# A minibinder against a YodL-like protein

## The starting design

The starting design was a helical minibinder of 83 residues that lay against a YodL-like protein from Bacillales, touching it mainly through its first two helices and the loop between them.

Target sequence: MLKELTLPMLKQKDYDVTIFQTPEFRQKKGYKQVYRLPIKGASHEECLDHAFRSFNVPDRMPADFSGRFLSTGDIVFIDEGRRGQFYYQLKPGGWAQVNRVHIR

Starting binder sequence: MSEIIKGLEYMIIFYSNARNYYKAWPYKSLEDVGKYLLKFFKKIKGFSDEKLEILKKYYEKAVEHGNDKENYLEKEIEKLKNQ

All structures and changes in binding described here were computed, not measured at the bench.

In binder helix 1, Tyr10, Ile13 and Phe14 gathered around target Phe69. From the binder's loop, Tyr21, Ala24 and Trp25 surrounded target Phe52, while helix 2 covered target Pro58, Asp59 and Met61. Each candidate was made from the template, meaning the best binder so far, and compared with it.

## The end of helix 1 and the loop

With Asn20→Ile, the binder was predicted to engage the target far more weakly. Asn20 had rested against target Thr72 and Pro92 and shared a backbone hydrogen bond with target Gly93. The candidate could not be placed reliably, so the cause was uncertain, but a branched, nonpolar side chain may fit this helix end poorly.

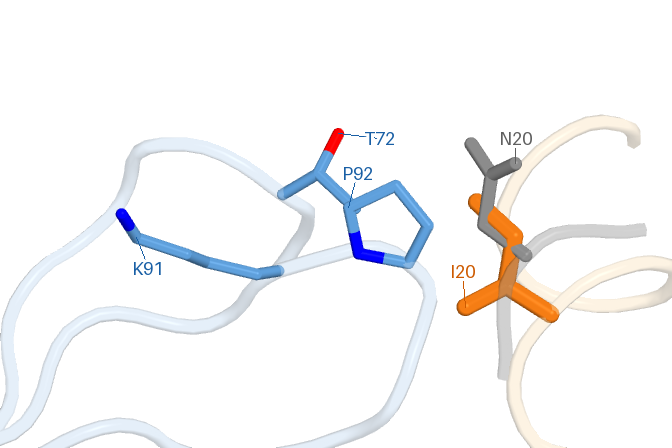
Asn20→Ile beside target Thr72, Lys91 and Pro92, with the old side chain gray, the new one orange and target residues blue. Here and below, any dashes link polar atoms that lie close in one sampled model; the description keeps to bonds found in a majority of the models.

In silico, Ala24→Gly lowered affinity sharply. Alanine's methyl group had touched target Phe52, and without it no dependable binding position emerged. Glycine probably removed a nonpolar contact and also loosened the loop.

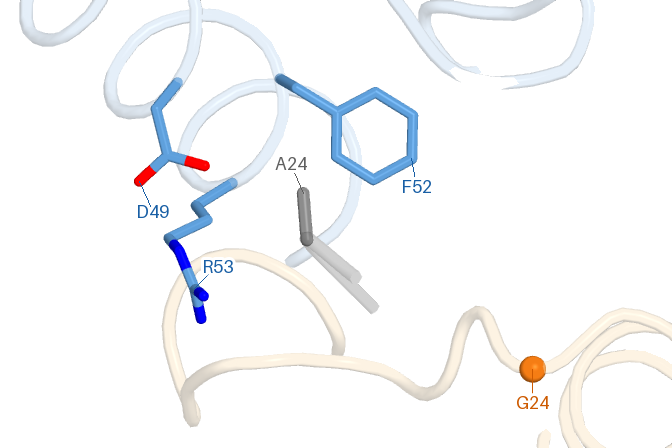
Ala24→Gly, laid onto the template's pose, near target Asp49, Phe52 and Arg53.

The Tyr21→Met/Ala24→Met change helped predicted binding, and this candidate became the template. Met21 stayed against target Phe52 and Leu90 but lacked tyrosine's hydrogen bond to target Trp95. Met24 reached that tryptophan while still touching target Phe52. Its longer nonpolar side chain may have covered the patch better, although this comparison could not separate the edits.

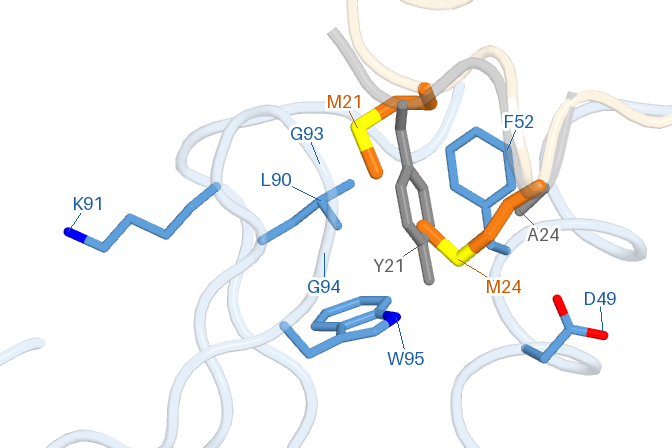
Tyr21→Met/Ala24→Met among target Asp49, Phe52, Leu90 and Trp95.

## Along helix 1 and across the loop

With Glu9→Trp, modelled engagement was severely impaired. Glu9 had leaned on target Phe25. An aromatic ring might seem a natural partner there, but the candidate had no convincing placement, perhaps because tryptophan was too bulky.

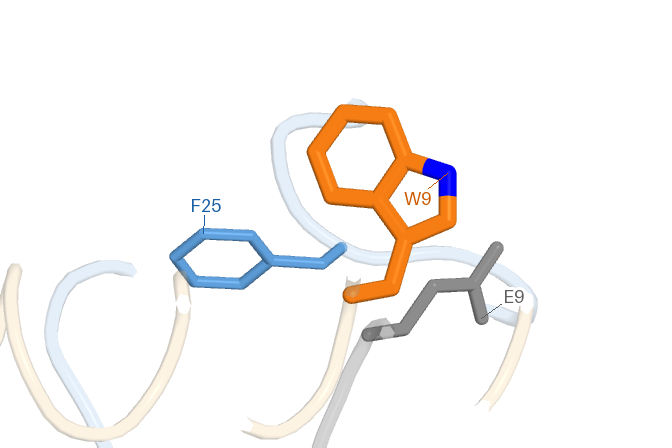
Glu9→Trp beside target Phe25.

Computed affinity fell steeply with Pro26→Ser/Tyr27→Val. Both original residues had touched target Val57, and Tyr27 had hydrogen-bonded to the backbone of target Asn56. The new complex was too uncertain to interpret. Losing proline's rigidity, tyrosine's reach or both could have unsettled the loop.

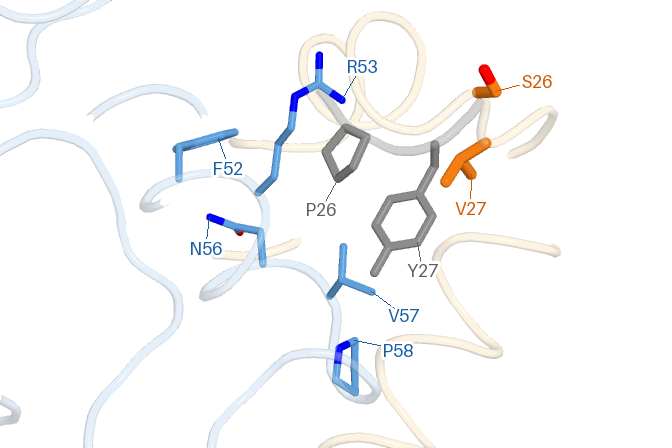
Pro26→Ser/Tyr27→Val, laid onto the template's pose, near target Asn56, Val57 and Pro58.

The Asn17→Lys/Met24→Gly change badly hurt predicted binding and left no trustworthy arrangement of the chains. Asn17 had hydrogen-bonded to target Asn56 and the backbone of target Leu70, a role suited to a short amide that both donates and accepts. Lysine seemed unlikely to reproduce it, but glycine at position 24 had already fared poorly alone and might have explained the whole loss.

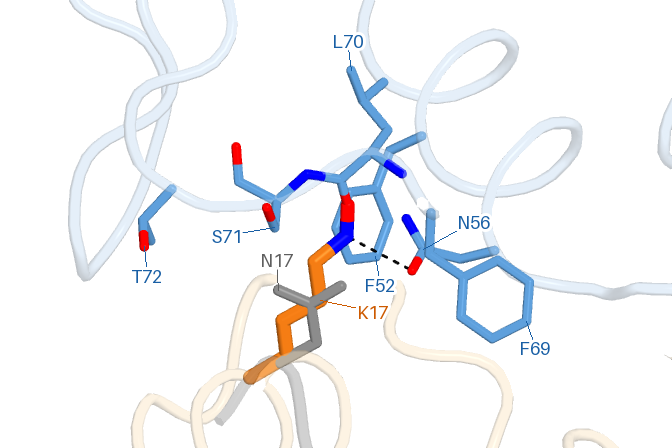
Asn17→Lys among target Phe52, Asn56, Leu70 and Ser71.

Once the binder took on Ile13→Met, its expected engagement weakened. Ile13 had sat against target Phe25, Arg68 and Phe69. Methionine exchanged the last of these for target Ser71, and binder Ile12 lost touch with target Phe25. The compact, branched isoleucine apparently fitted between the aromatic rings better.

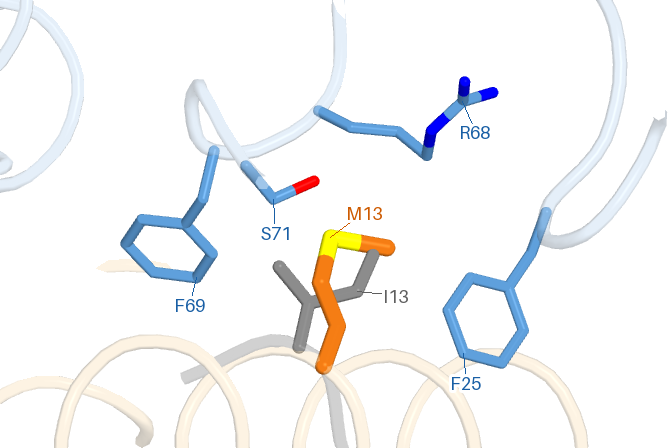
Ile13→Met among target Phe25, Arg68, Phe69 and Ser71.

In silico, Ile12→Leu left affinity about the same, and the edit was not kept. Leucine met target Phe25 as isoleucine had, consistent with their similar size and character. Elsewhere, binder Asn20 gained contact with target Thr72, while binder Glu9 and Arg19 came near like charges on target Glu24 and Arg26, respectively.

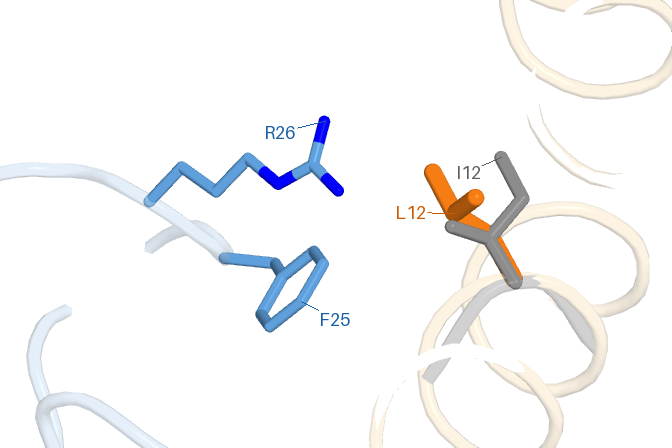
Ile12→Leu beside target Phe25 and Arg26.

## Helix 2, its flanking loops and the aromatic patches

The Gly46→Lys change greatly helped predicted binding and was carried forward. Neither residue held a lasting contact with the target, so direct interactions did not explain the gain. However, binder Met24 now reached target Asp49, binder Phe40 met target Arg68, and binder Ile44 met target Phe65. Replacing a flexible glycine may have steadied the loop after helix 2.

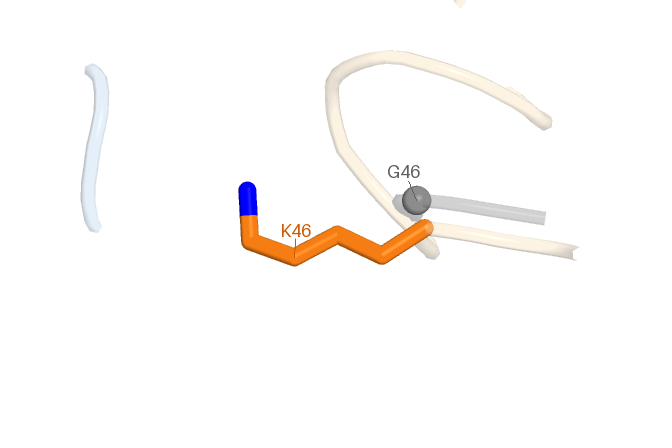
Gly46→Lys, with no target residue near enough to be drawn.

With Phe14→Thr/Met24→Tyr, engagement was predicted to be much poorer. The small threonine only grazed target Phe69, against which the phenylalanine ring had rested. Tyr24 retained target Asp49 and Phe52 but missed target Trp95. Each edit thinned the contact with an aromatic residue, so either could have been responsible.

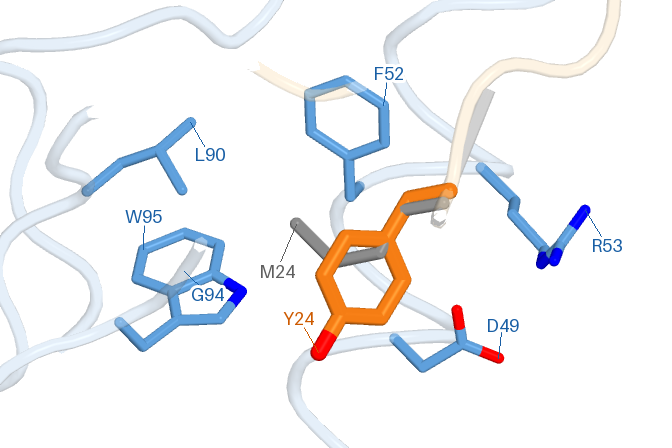
Met24→Tyr among target Asp49, Phe52, Arg53 and Trp95.

In the calculations, Lys39→Tyr lowered affinity greatly. Tyrosine still lay against target Pro58 and Asp59 but could not form lysine's salt bridge to the aspartate, and binder Met24 and Phe40 also lost contacts. Because local packing survived, the missing positive charge was the likelier cause.

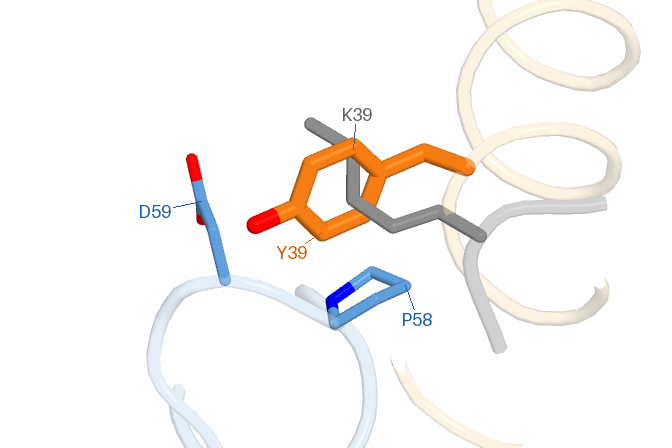
Lys39→Tyr beside target Pro58 and Asp59.

The Met21→Tyr change helped modelled binding, returning the starting residue to the template. Tyrosine kept methionine's contacts with target Phe52, Leu90 and Pro92, added target Lys91 and hydrogen-bonded to target Thr72. These gains apparently outweighed binder Asn20's separation from target Pro92 and Gly93. The result also suggested that Met24 had supplied the benefit of the earlier paired edit, although Lys46 had since altered the background.

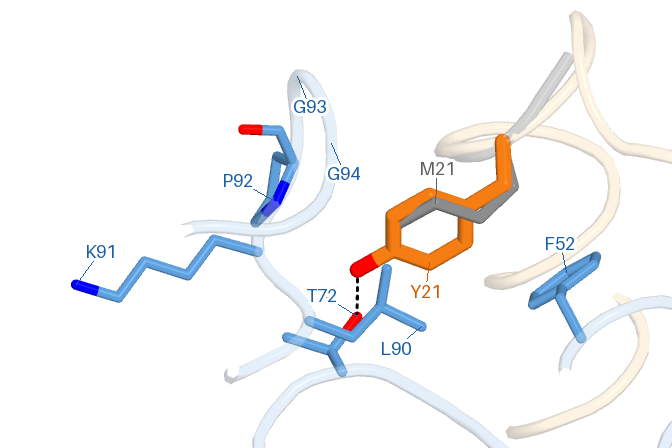
Met21→Tyr among target Phe52, Thr72, Leu90, Lys91 and Pro92.

A binder carrying Lys6→Tyr/Phe40→Met was expected to engage far less well. Lys6's salt bridge to target Glu24 disappeared, and tyrosine merely brushed target Ser66. Met40 kept phenylalanine's partners, target Pro58, Met61 and Phe69, but nearby binder Lys43 lost its salt bridge to target Asp59. Weaker charge pairing was a plausible cause, though neither edit was examined alone.

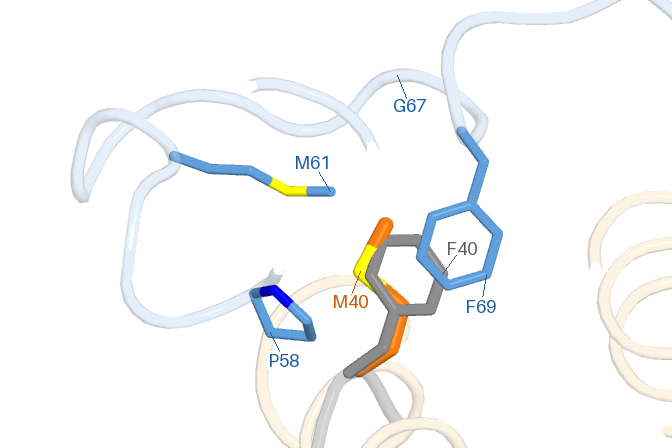
Phe40→Met among target Pro58, Met61, Gly67 and Phe69.

## Polar groups around the aromatic patches

In silico, Tyr21→Phe/Lys39→Glu caused a large drop in affinity. Phe21 retained tyrosine's neighbours without the hydrogen bond to target Thr72. Glu39 lost contact with target Asp59 and scarcely reached target Pro58, as might follow from repulsion between carboxylates.

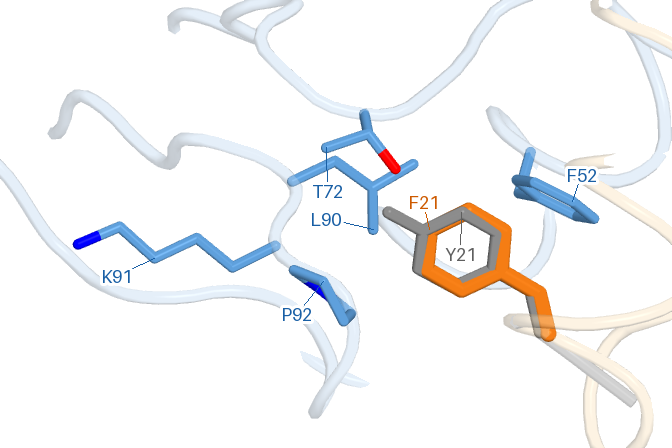
Tyr21→Phe among target Phe52, Thr72, Leu90, Lys91 and Pro92.

The Tyr21→Phe change alone hurt predicted binding, though less severely. The ring kept most of its partners but lost target Pro92 and the hydrogen bond to target Thr72, pointing to a useful role for the hydroxyl. The milder loss implied that Glu39 had added to the preceding candidate's decline.

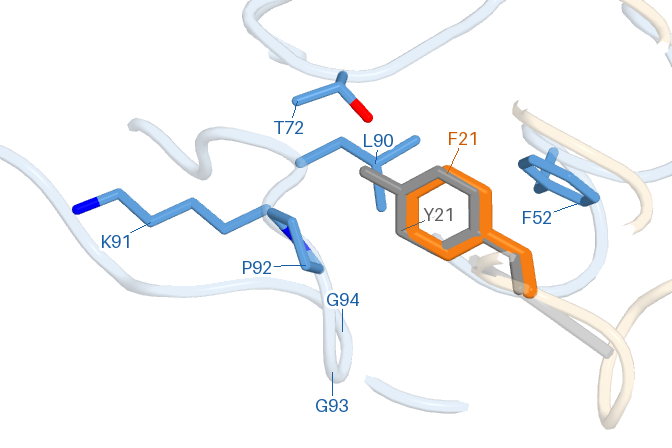
Tyr21→Phe beside target Phe52, Thr72 and the stretch from Leu90 to Gly94.

With Met24→Asp, modelled engagement was strongly impaired. Methionine had lain against target Asp49 and Phe52, whereas aspartate found no stable partner, and binder Tyr27 lost its hold on target Asn56 and Val57. A short, negatively charged side chain was probably unwelcome beside an aromatic ring and another acid.

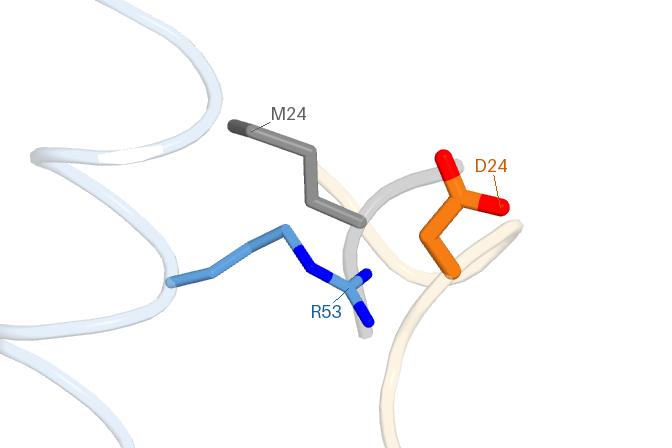
Met24→Asp near target Arg53, with the template laid onto the candidate's pose.

Computed affinity was far lower with Ile13→Met/Lys45→Leu. Met13 again missed target Phe69. Lys45 had hydrogen-bonded to the backbone of target Ser66 and Gly67, while leucine, whose side chain has no donor, made no persistent contact. The drop exceeded that of Ile13→Met on an earlier template, suggesting that both edits contributed.

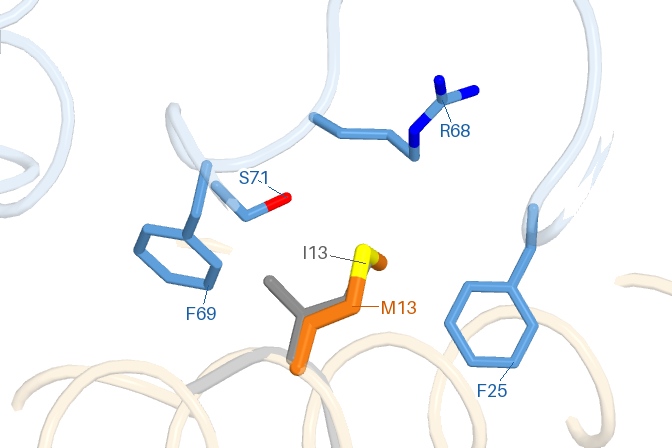
Ile13→Met beside target Phe25, Arg68, Phe69 and Ser71.

## The whole interface

The best design was the template left by the return of Tyr21. It differed from the start only by Ala24→Met/Gly46→Lys, was predicted to bind far better, and had a confidently modelled interface.

Final binder sequence: MSEIIKGLEYMIIFYSNARNYYKMWPYKSLEDVGKYLLKFFKKIKKFSDEKLEILKKYYEKAVEHGNDKENYLEKEIEKLKNQ

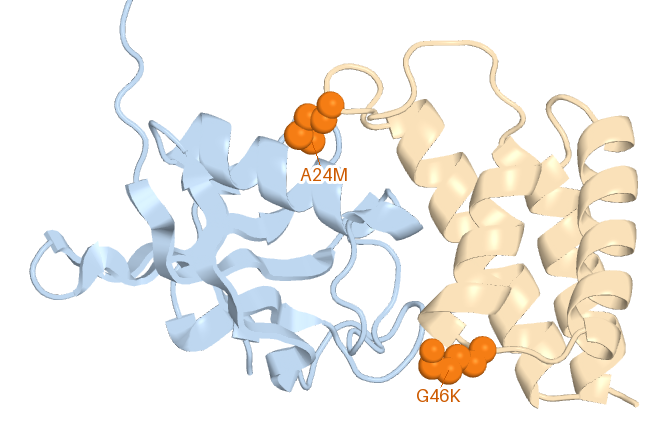
The final complex, with the target pale blue, the binder pale orange and the side chains from Ala24→Met/Gly46→Lys as orange spheres.

The predictions favored a binder that covered the target's exposed phenylalanines with closely fitting side chains. Around target Phe52, this meant a tyrosine at binder position 21, offering both ring and hydroxyl, and a flexible, nonpolar methionine at 24. Around target Phe25 and Phe69, it meant isoleucine at binder position 13, with either isoleucine or leucine at 12. Binder Phe14 and Phe40 also seemed worth keeping, although they were changed only alongside other residues.

At the margins, the predictions favored a positive charge at binder position 39, facing target Asp59, and lysine over glycine at 46. Paired edits gave less certain support for binder Lys6, Asn17, Pro26, Tyr27 and Lys45. The binder residues to avoid were glycine or aspartate at 24, tryptophan at 9, isoleucine at 20, and replacements that preserved packing at 21 or 39 while giving up the hydrogen bond or salt bridge.